Researcher: How does a binder cover hydrophobic side chains that lie among charged ones? That is the problem at this site on an archaeal UPF0033 domain-containing protein.

The target sequence is: MKESPHILDVRGEKCPIPIKLLRDCIKEVPENEIIHLLSDDLESKYDIPALLLRLKMPPAEIQSKEFGLLFIIVNRKV

The starting minibinder, 84 residues long, is: GLTREFLDAIMREMKKAERRIADGIGEDDDALFEEARDRFYRVRREYGYDRPENLSEDERGFLDDLLAMYIAKAVLKRRARADQ

The two are predicted to dock like this:
């Protein structure tokens, strides 16, 4: 069971900024902790899964919210 | 760091590459991916980011991941269309 998540709010940003910020977050957040990425860019539903696949990380859980999309990311390699 | 002008240019080219790959069902994937790589490195060369002395290790990793991500994204979008 994970503790409180690390919040990465990239709403208002467009590619490639969310990608850079997520990469930075992955480097800073301890292994196996949870990142919650908040996005309002429609491309994120493809961008984030593609990046995680490239990084050999588990797929994110994706939840639709009024603000856009919430990505729940486990910060570990598969 | 990487300039805004470069990031705008590289994103324009990667969007073109993404569409080309996503529309290329039945074509030679190795050729399509090589074309995307060539477009990406052409823009890097135009802005001087083909030379390692002009990039930090983190910036190089970021650009490598960006190219790979766009190829993967295009394949995912291609598969989604084929299932329609």
């Amino acid at each position: 069971m994970k503790e409180s998540p690390h919040i990465l709010d990239v709403r208002g940003e467009k590619c490639p900024i969310p990608i850079k910020l997520l990469r930075d977050c992955i480097k800073e957040v301890p292994e196996n902790e949870i990142i919650h990425l908040l996005s309002d860019d429609l491309e994120s539903k493809y961008d984030i899964p593609a990046l995680l696949l490239r990084l050999k990380m588990p797929p994110a859980e994706i939840q639709s919210k009024e603000f856009g999309l919430l990505f729940i990311i486990v910060n570990r390699k598969v | 760091g990487l300039t805004r002008e470069f990031l705008d240019a590289i994103m324009r080219e990667m969007k073109k590459a993404e569409r080309r790959i996503a529309d290329g069902i039945g074509e030679d994937d190795d050729a399509l991916f090589e074309e995307a790589r060539d477009r990406f490195y052409r823009v890097r060369r135009e802005y001087g980011y083909d030379r390692p002395e002009n990039l930090s290790e983190d910036e190089r990793g970021f650009l490598d991941d960006l190219l790979a991500m766009y190829i993967a994204k295009a394949v995912l979008k291609r598969r989604a269309r084929a299932d329609q």

Modeller: Burying nonpolar surface is generally favorable, but taking water away from a charge is costly unless it finds a partner. Every structure and binding effect here comes from computed models of the complex, not from measurement.

Researcher: What does D65E do, in the binder's third helix?

Modeller: It is predicted to impair binding. Aspartate forms salt bridges with target R23 and R54. The longer glutamate touches both but pairs only with R54, suggesting that reach matters as well as charge.

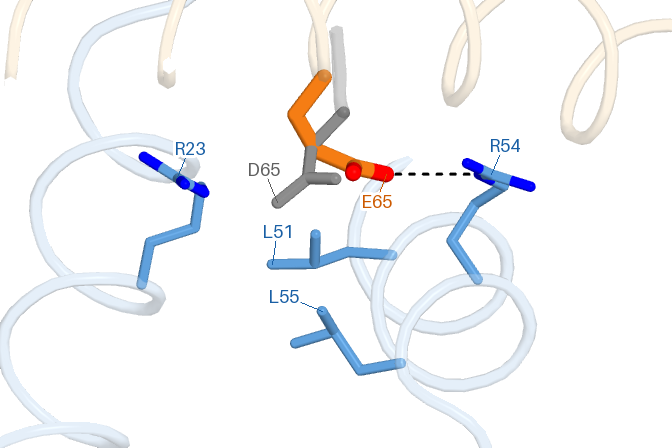
D65E beside target R23, L51, R54 and L55, with the old side chain gray, the new one orange and target residues blue. Throughout, dashed lines are the polar contacts of just the one model drawn; a bond that most other predictions lack is treated as absent in the text.

Researcher: And A22V, in the first helix?

Modeller: This mutant is predicted to improve binding and becomes the parent sequence. Neither side chain keeps contact with the target, but binder A72 now meets target A50. The effect may be indirect, through helix packing.

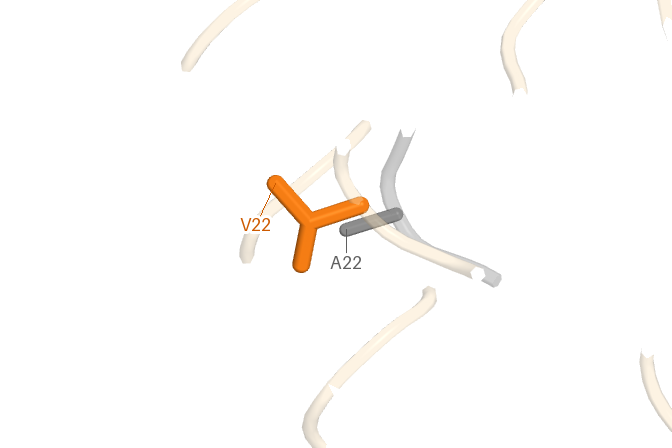
A22V, with no target residue close enough to be drawn.

Researcher: What about F62V, in the third helix?

Modeller: Predicted binding is greatly impaired. Phenylalanine lies against target P16, I19, K20 and R23, whereas valine reaches only R23, and binder D65 loses its packing there. Valine seems too small to cover the patch.

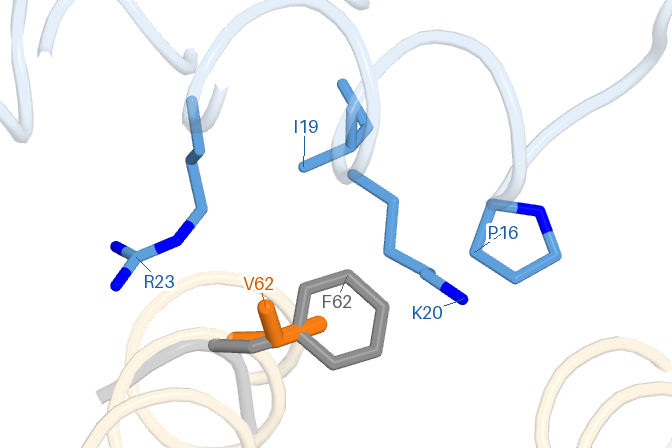
F62V with target P16, I19, K20 and R23.

Researcher: How does G61E+L66I fare, on the same helix?

Modeller: The pair is predicted to impair binding. Glycine grazes target R23, and glutamate only grazes R23 and K27. Isoleucine trades leucine's contact with target P16 for I19. Either mutation could be responsible.

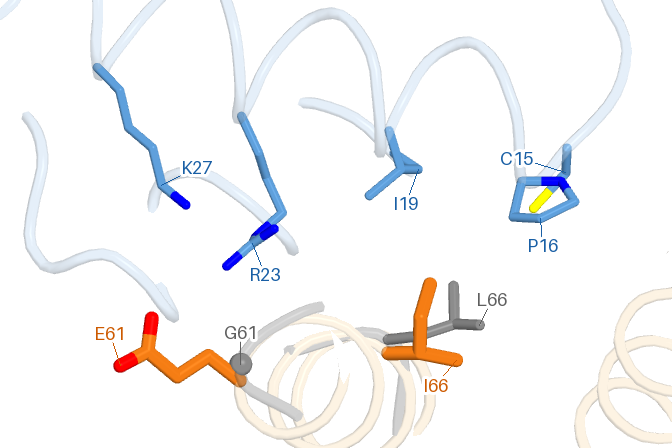
G61E+L66I with target C15, P16, I19, R23 and K27.

Researcher: And K77F, farther along?

Modeller: It is expected to impair binding. Phenylalanine still rests on target Y46 but cannot replace lysine's salt bridge to E43, which probably explains the cost. Binder Y70 and A72 also lose touch with target C15 and A50, respectively.

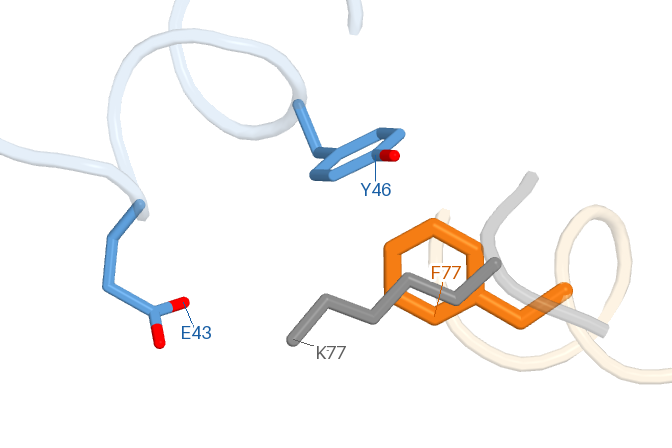
K77F with target E43 and Y46.

Researcher: What does a larger ring do, in F62W?

Modeller: It impairs predicted binding. Tryptophan keeps target P16, K20 and R23 but loses I19, while binder L66 leaves target P16 and binder M69 leaves target D47. Since valine also falls short, fit appears to matter more than bulk.

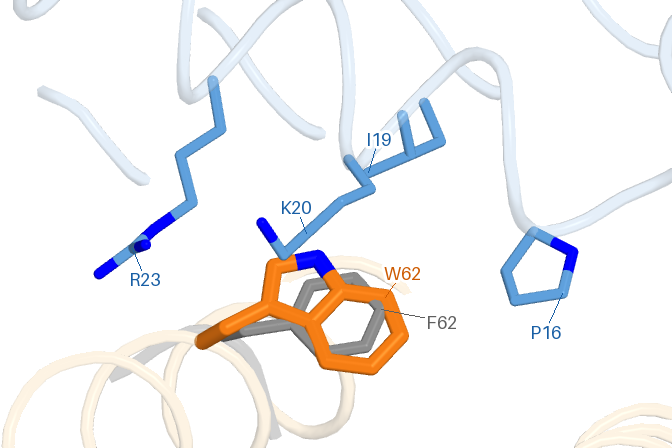
F62W with target P16, I19, K20 and R23.

Researcher: What about A72L, in the third helix?

Modeller: It is predicted to improve binding, and joins A22V in the parent sequence. Alanine touches target A50; leucine instead reaches L53 and R54. It plausibly buries more nonpolar surface, as even arginine offers a hydrocarbon stem.

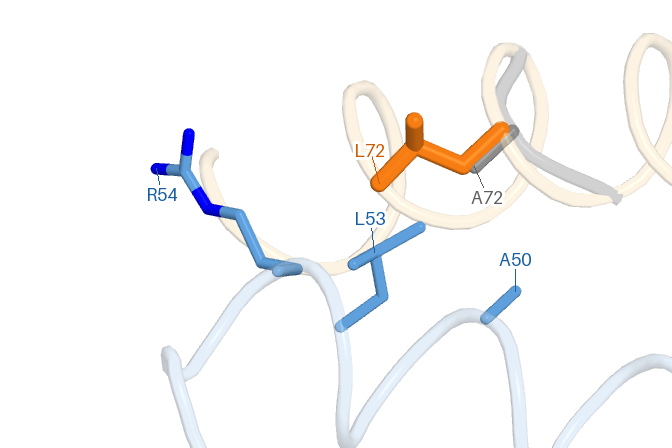
A72L with target A50, L53 and R54.

Researcher: And L32I+L72E?

Modeller: The prediction is severely impaired binding. Binder position 32, in the second helix, has no lasting target contact either way. E72 merely brushes target A50 and L53, losing leucine's packing without pairing with R54. Charge beside a nonpolar patch is a likely cause, though L32I cannot be excluded.

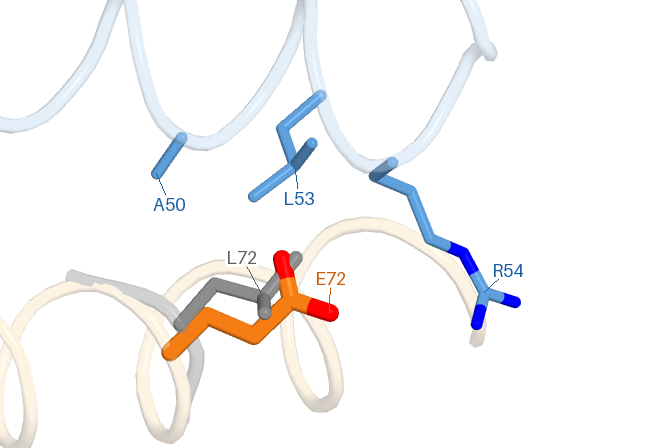
L72E with target A50, L53 and R54.

Researcher: What does a positive charge do, in L72R?

Modeller: It is predicted to impair binding. Arginine keeps target L53 but loses R54, perhaps through repulsion between like charges. Binder L76 also loses contact with target A50.

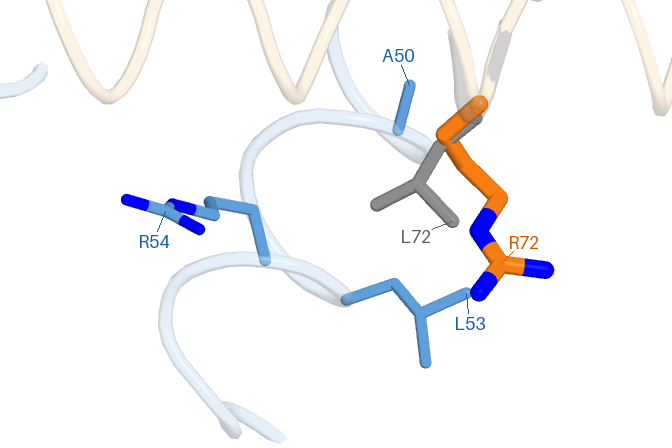
L72R with target A50, L53 and R54.

Researcher: How about G61D?

Modeller: Predicted binding is essentially unchanged, so glycine stays. Both residues only skim target R23, and the added acid forms no salt bridge. A nearby opposite charge is apparently not enough.

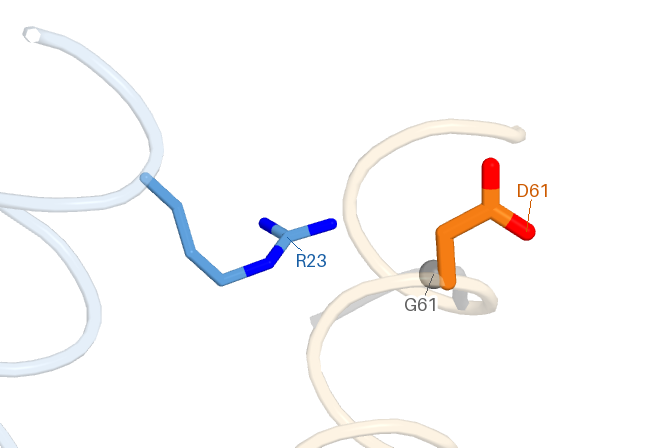
G61D with target R23.

Researcher: And D58Q, early in the third helix?

Modeller: Modelled binding holds about level, and the parent sequence stands. Aspartate bridges to target R23 and K27, which glutamine hardly reaches. However, aspartate also sits near target D24, so relief of that repulsion may offset the loss.

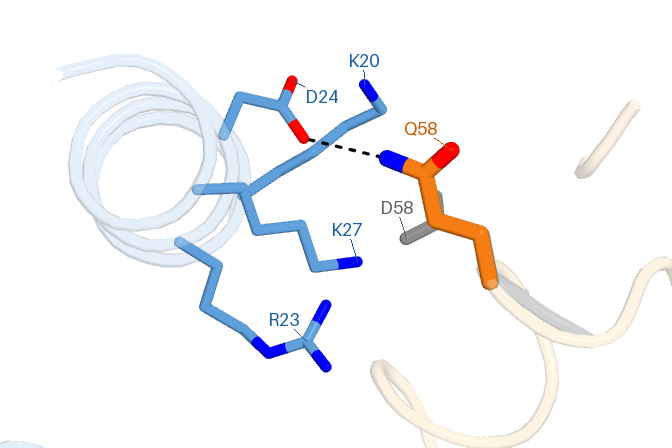
D58Q with target K20, R23, D24 and K27.

Researcher: What happens with D58L+L72M?

Modeller: Together they are predicted to impair binding. L58 gives up the salt bridges and leans on target K27, while M72 retains leucine's partners, target L53 and R54. D58Q loses those bridges without evident cost, so the contacts leave the cause unsettled.

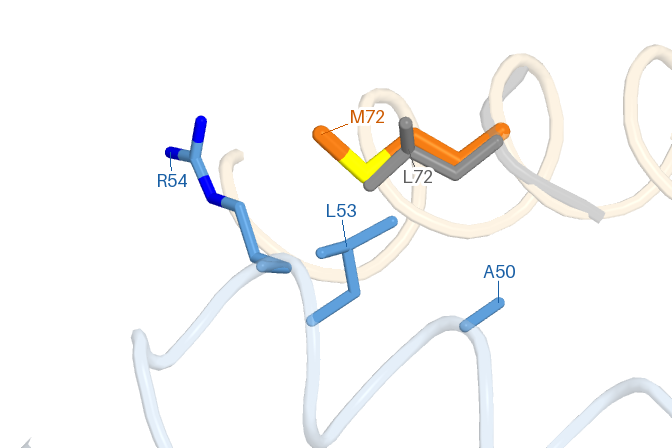
L72M with target A50, L53 and R54.

Researcher: And Y70F+L72F, both in the third helix?

Modeller: They make little difference to predicted binding, and neither is kept. Binder position 70 meets target C15 with or without its hydroxyl. F72 keeps target R54 and exchanges L53 for A50, possibly an even trade.

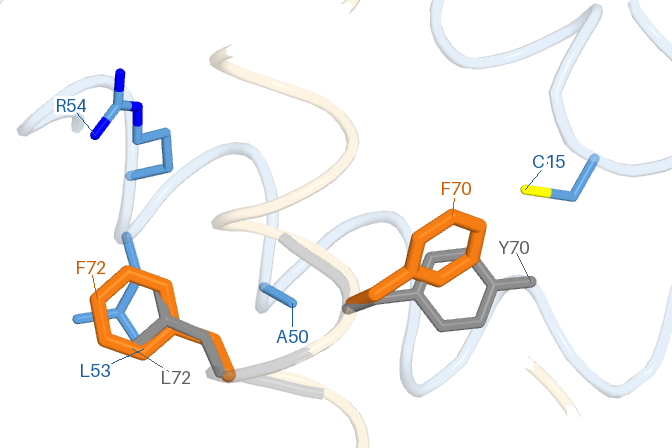
Y70F+L72F with target C15, A50, L53 and R54.

Researcher: What about D64T, on that helix too?

Modeller: It is predicted to impair binding sharply. Local contacts don't explain this, since both residues only graze target R54. Elsewhere, binder M11 leaves target C15 and P16, while binder M14 meets target R54 and binder L66 meets target I19. The binder may sit differently, perhaps because beta-branched threonine suits helices poorly.

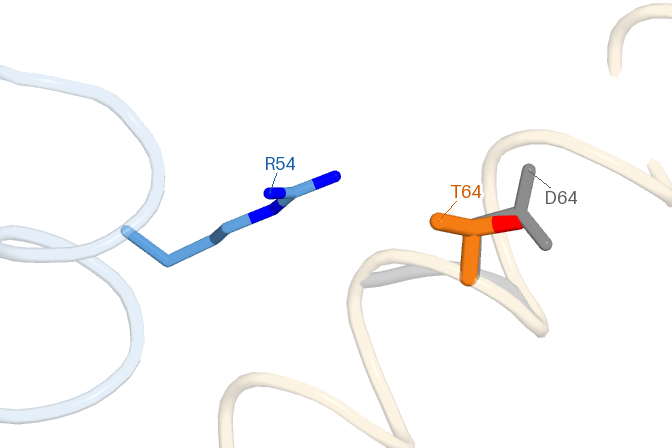
D64T with target R54.

Researcher: How does L72Y compare?

Modeller: Expected binding is about the same, so leucine stays. Tyrosine adds target A50 to L53 and R54, and binder L76 gains target L53. The patch seems to accept a ring without rewarding the extra contact.

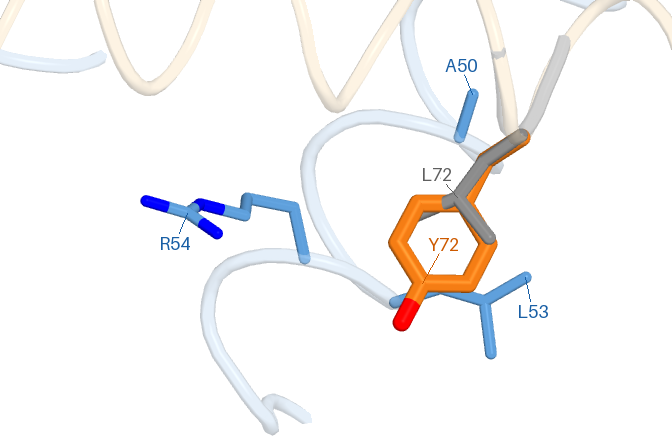
L72Y with target A50, L53 and R54.

Researcher: And M11D+L72I, spanning the first and third helices?

Modeller: This mutant is predicted to improve binding, and both mutations enter the parent sequence. I72 covers target A50 as well as L53 and R54, while D11 keeps target C15 but loses P16. Binder R4 gains a salt bridge to target E13 and rests against I17. Binder L66 gains target I19, though binder F62 loses target P16. The gain could come from isoleucine's fit, a shifted first helix or both; neither mutation is isolated.

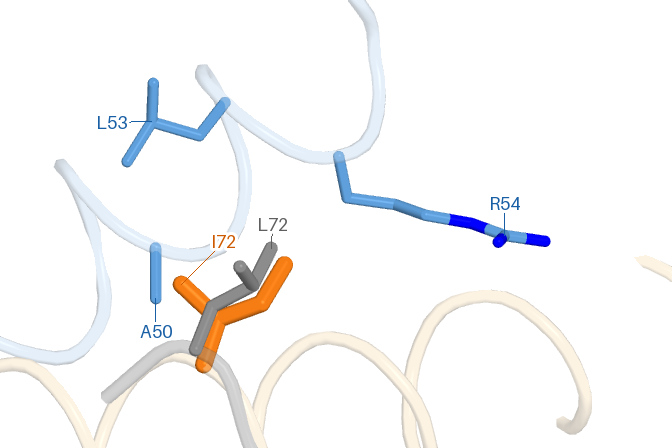
L72I with target A50, L53 and R54.

Researcher: What does F62Y do?

Modeller: It leaves predicted binding much as it is, so phenylalanine remains. Tyrosine keeps target I19, K20 and R23 and adds a hydrogen bond to the P16 backbone. Binder R4 and D11 lose their target contacts, which may cancel that benefit.

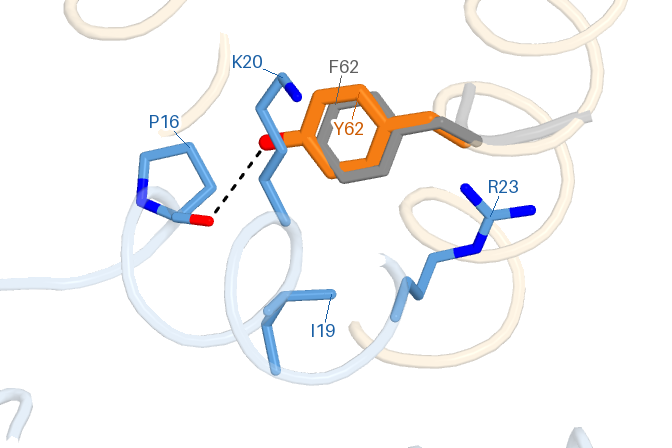
F62Y with target P16, I19, K20 and R23.

Researcher: Which design is best overall?

Modeller: The one carrying M11D+A22V+A72I relative to the start. It is predicted to improve binding greatly, and its interface is modelled with confidence.

Its sequence is: GLTREFLDAIDREMKKAERRIVDGIGEDDDALFEEARDRFYRVRREYGYDRPENLSEDERGFLDDLLAMYIIKAVLKRRARADQ

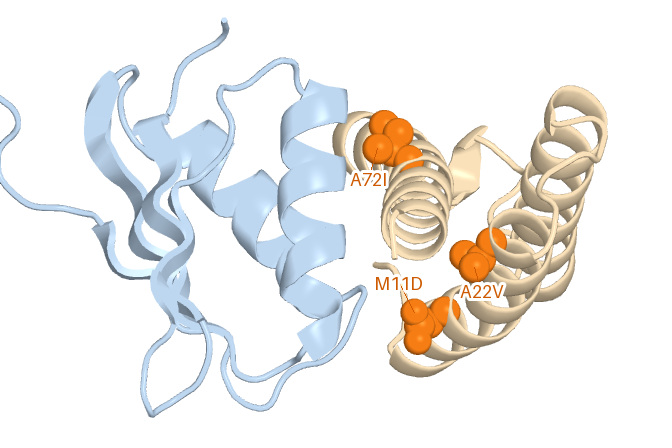
The whole final complex, with the target pale blue, the binder pale orange and the side chains of M11D+A22V+A72I as orange spheres.

Researcher: What does this target want from a binder?

Modeller: The predictions favor a third helix that combines nonpolar packing with well-placed charges. Binder position 62 suits phenylalanine or tyrosine against target I19, K20 and R23. Position 72 suits a sizeable uncharged side chain, such as leucine, isoleucine or tyrosine, against target A50, L53 and R54. Binder L66, M69, Y70 and L76 extend that packing across the site.

For charge, the models favor binder D65 between target R23 and R54, and binder K77 beside target E43. Binder K73 also pairs with target E43 and D47, though no mutant tests it. Away from the main contacts, they favor binder V22 and D64, with D11 supported only alongside I72.

They argue against valine or tryptophan at binder position 62, a charge at 72, a longer acid at 65, phenylalanine at 77 and threonine at 64.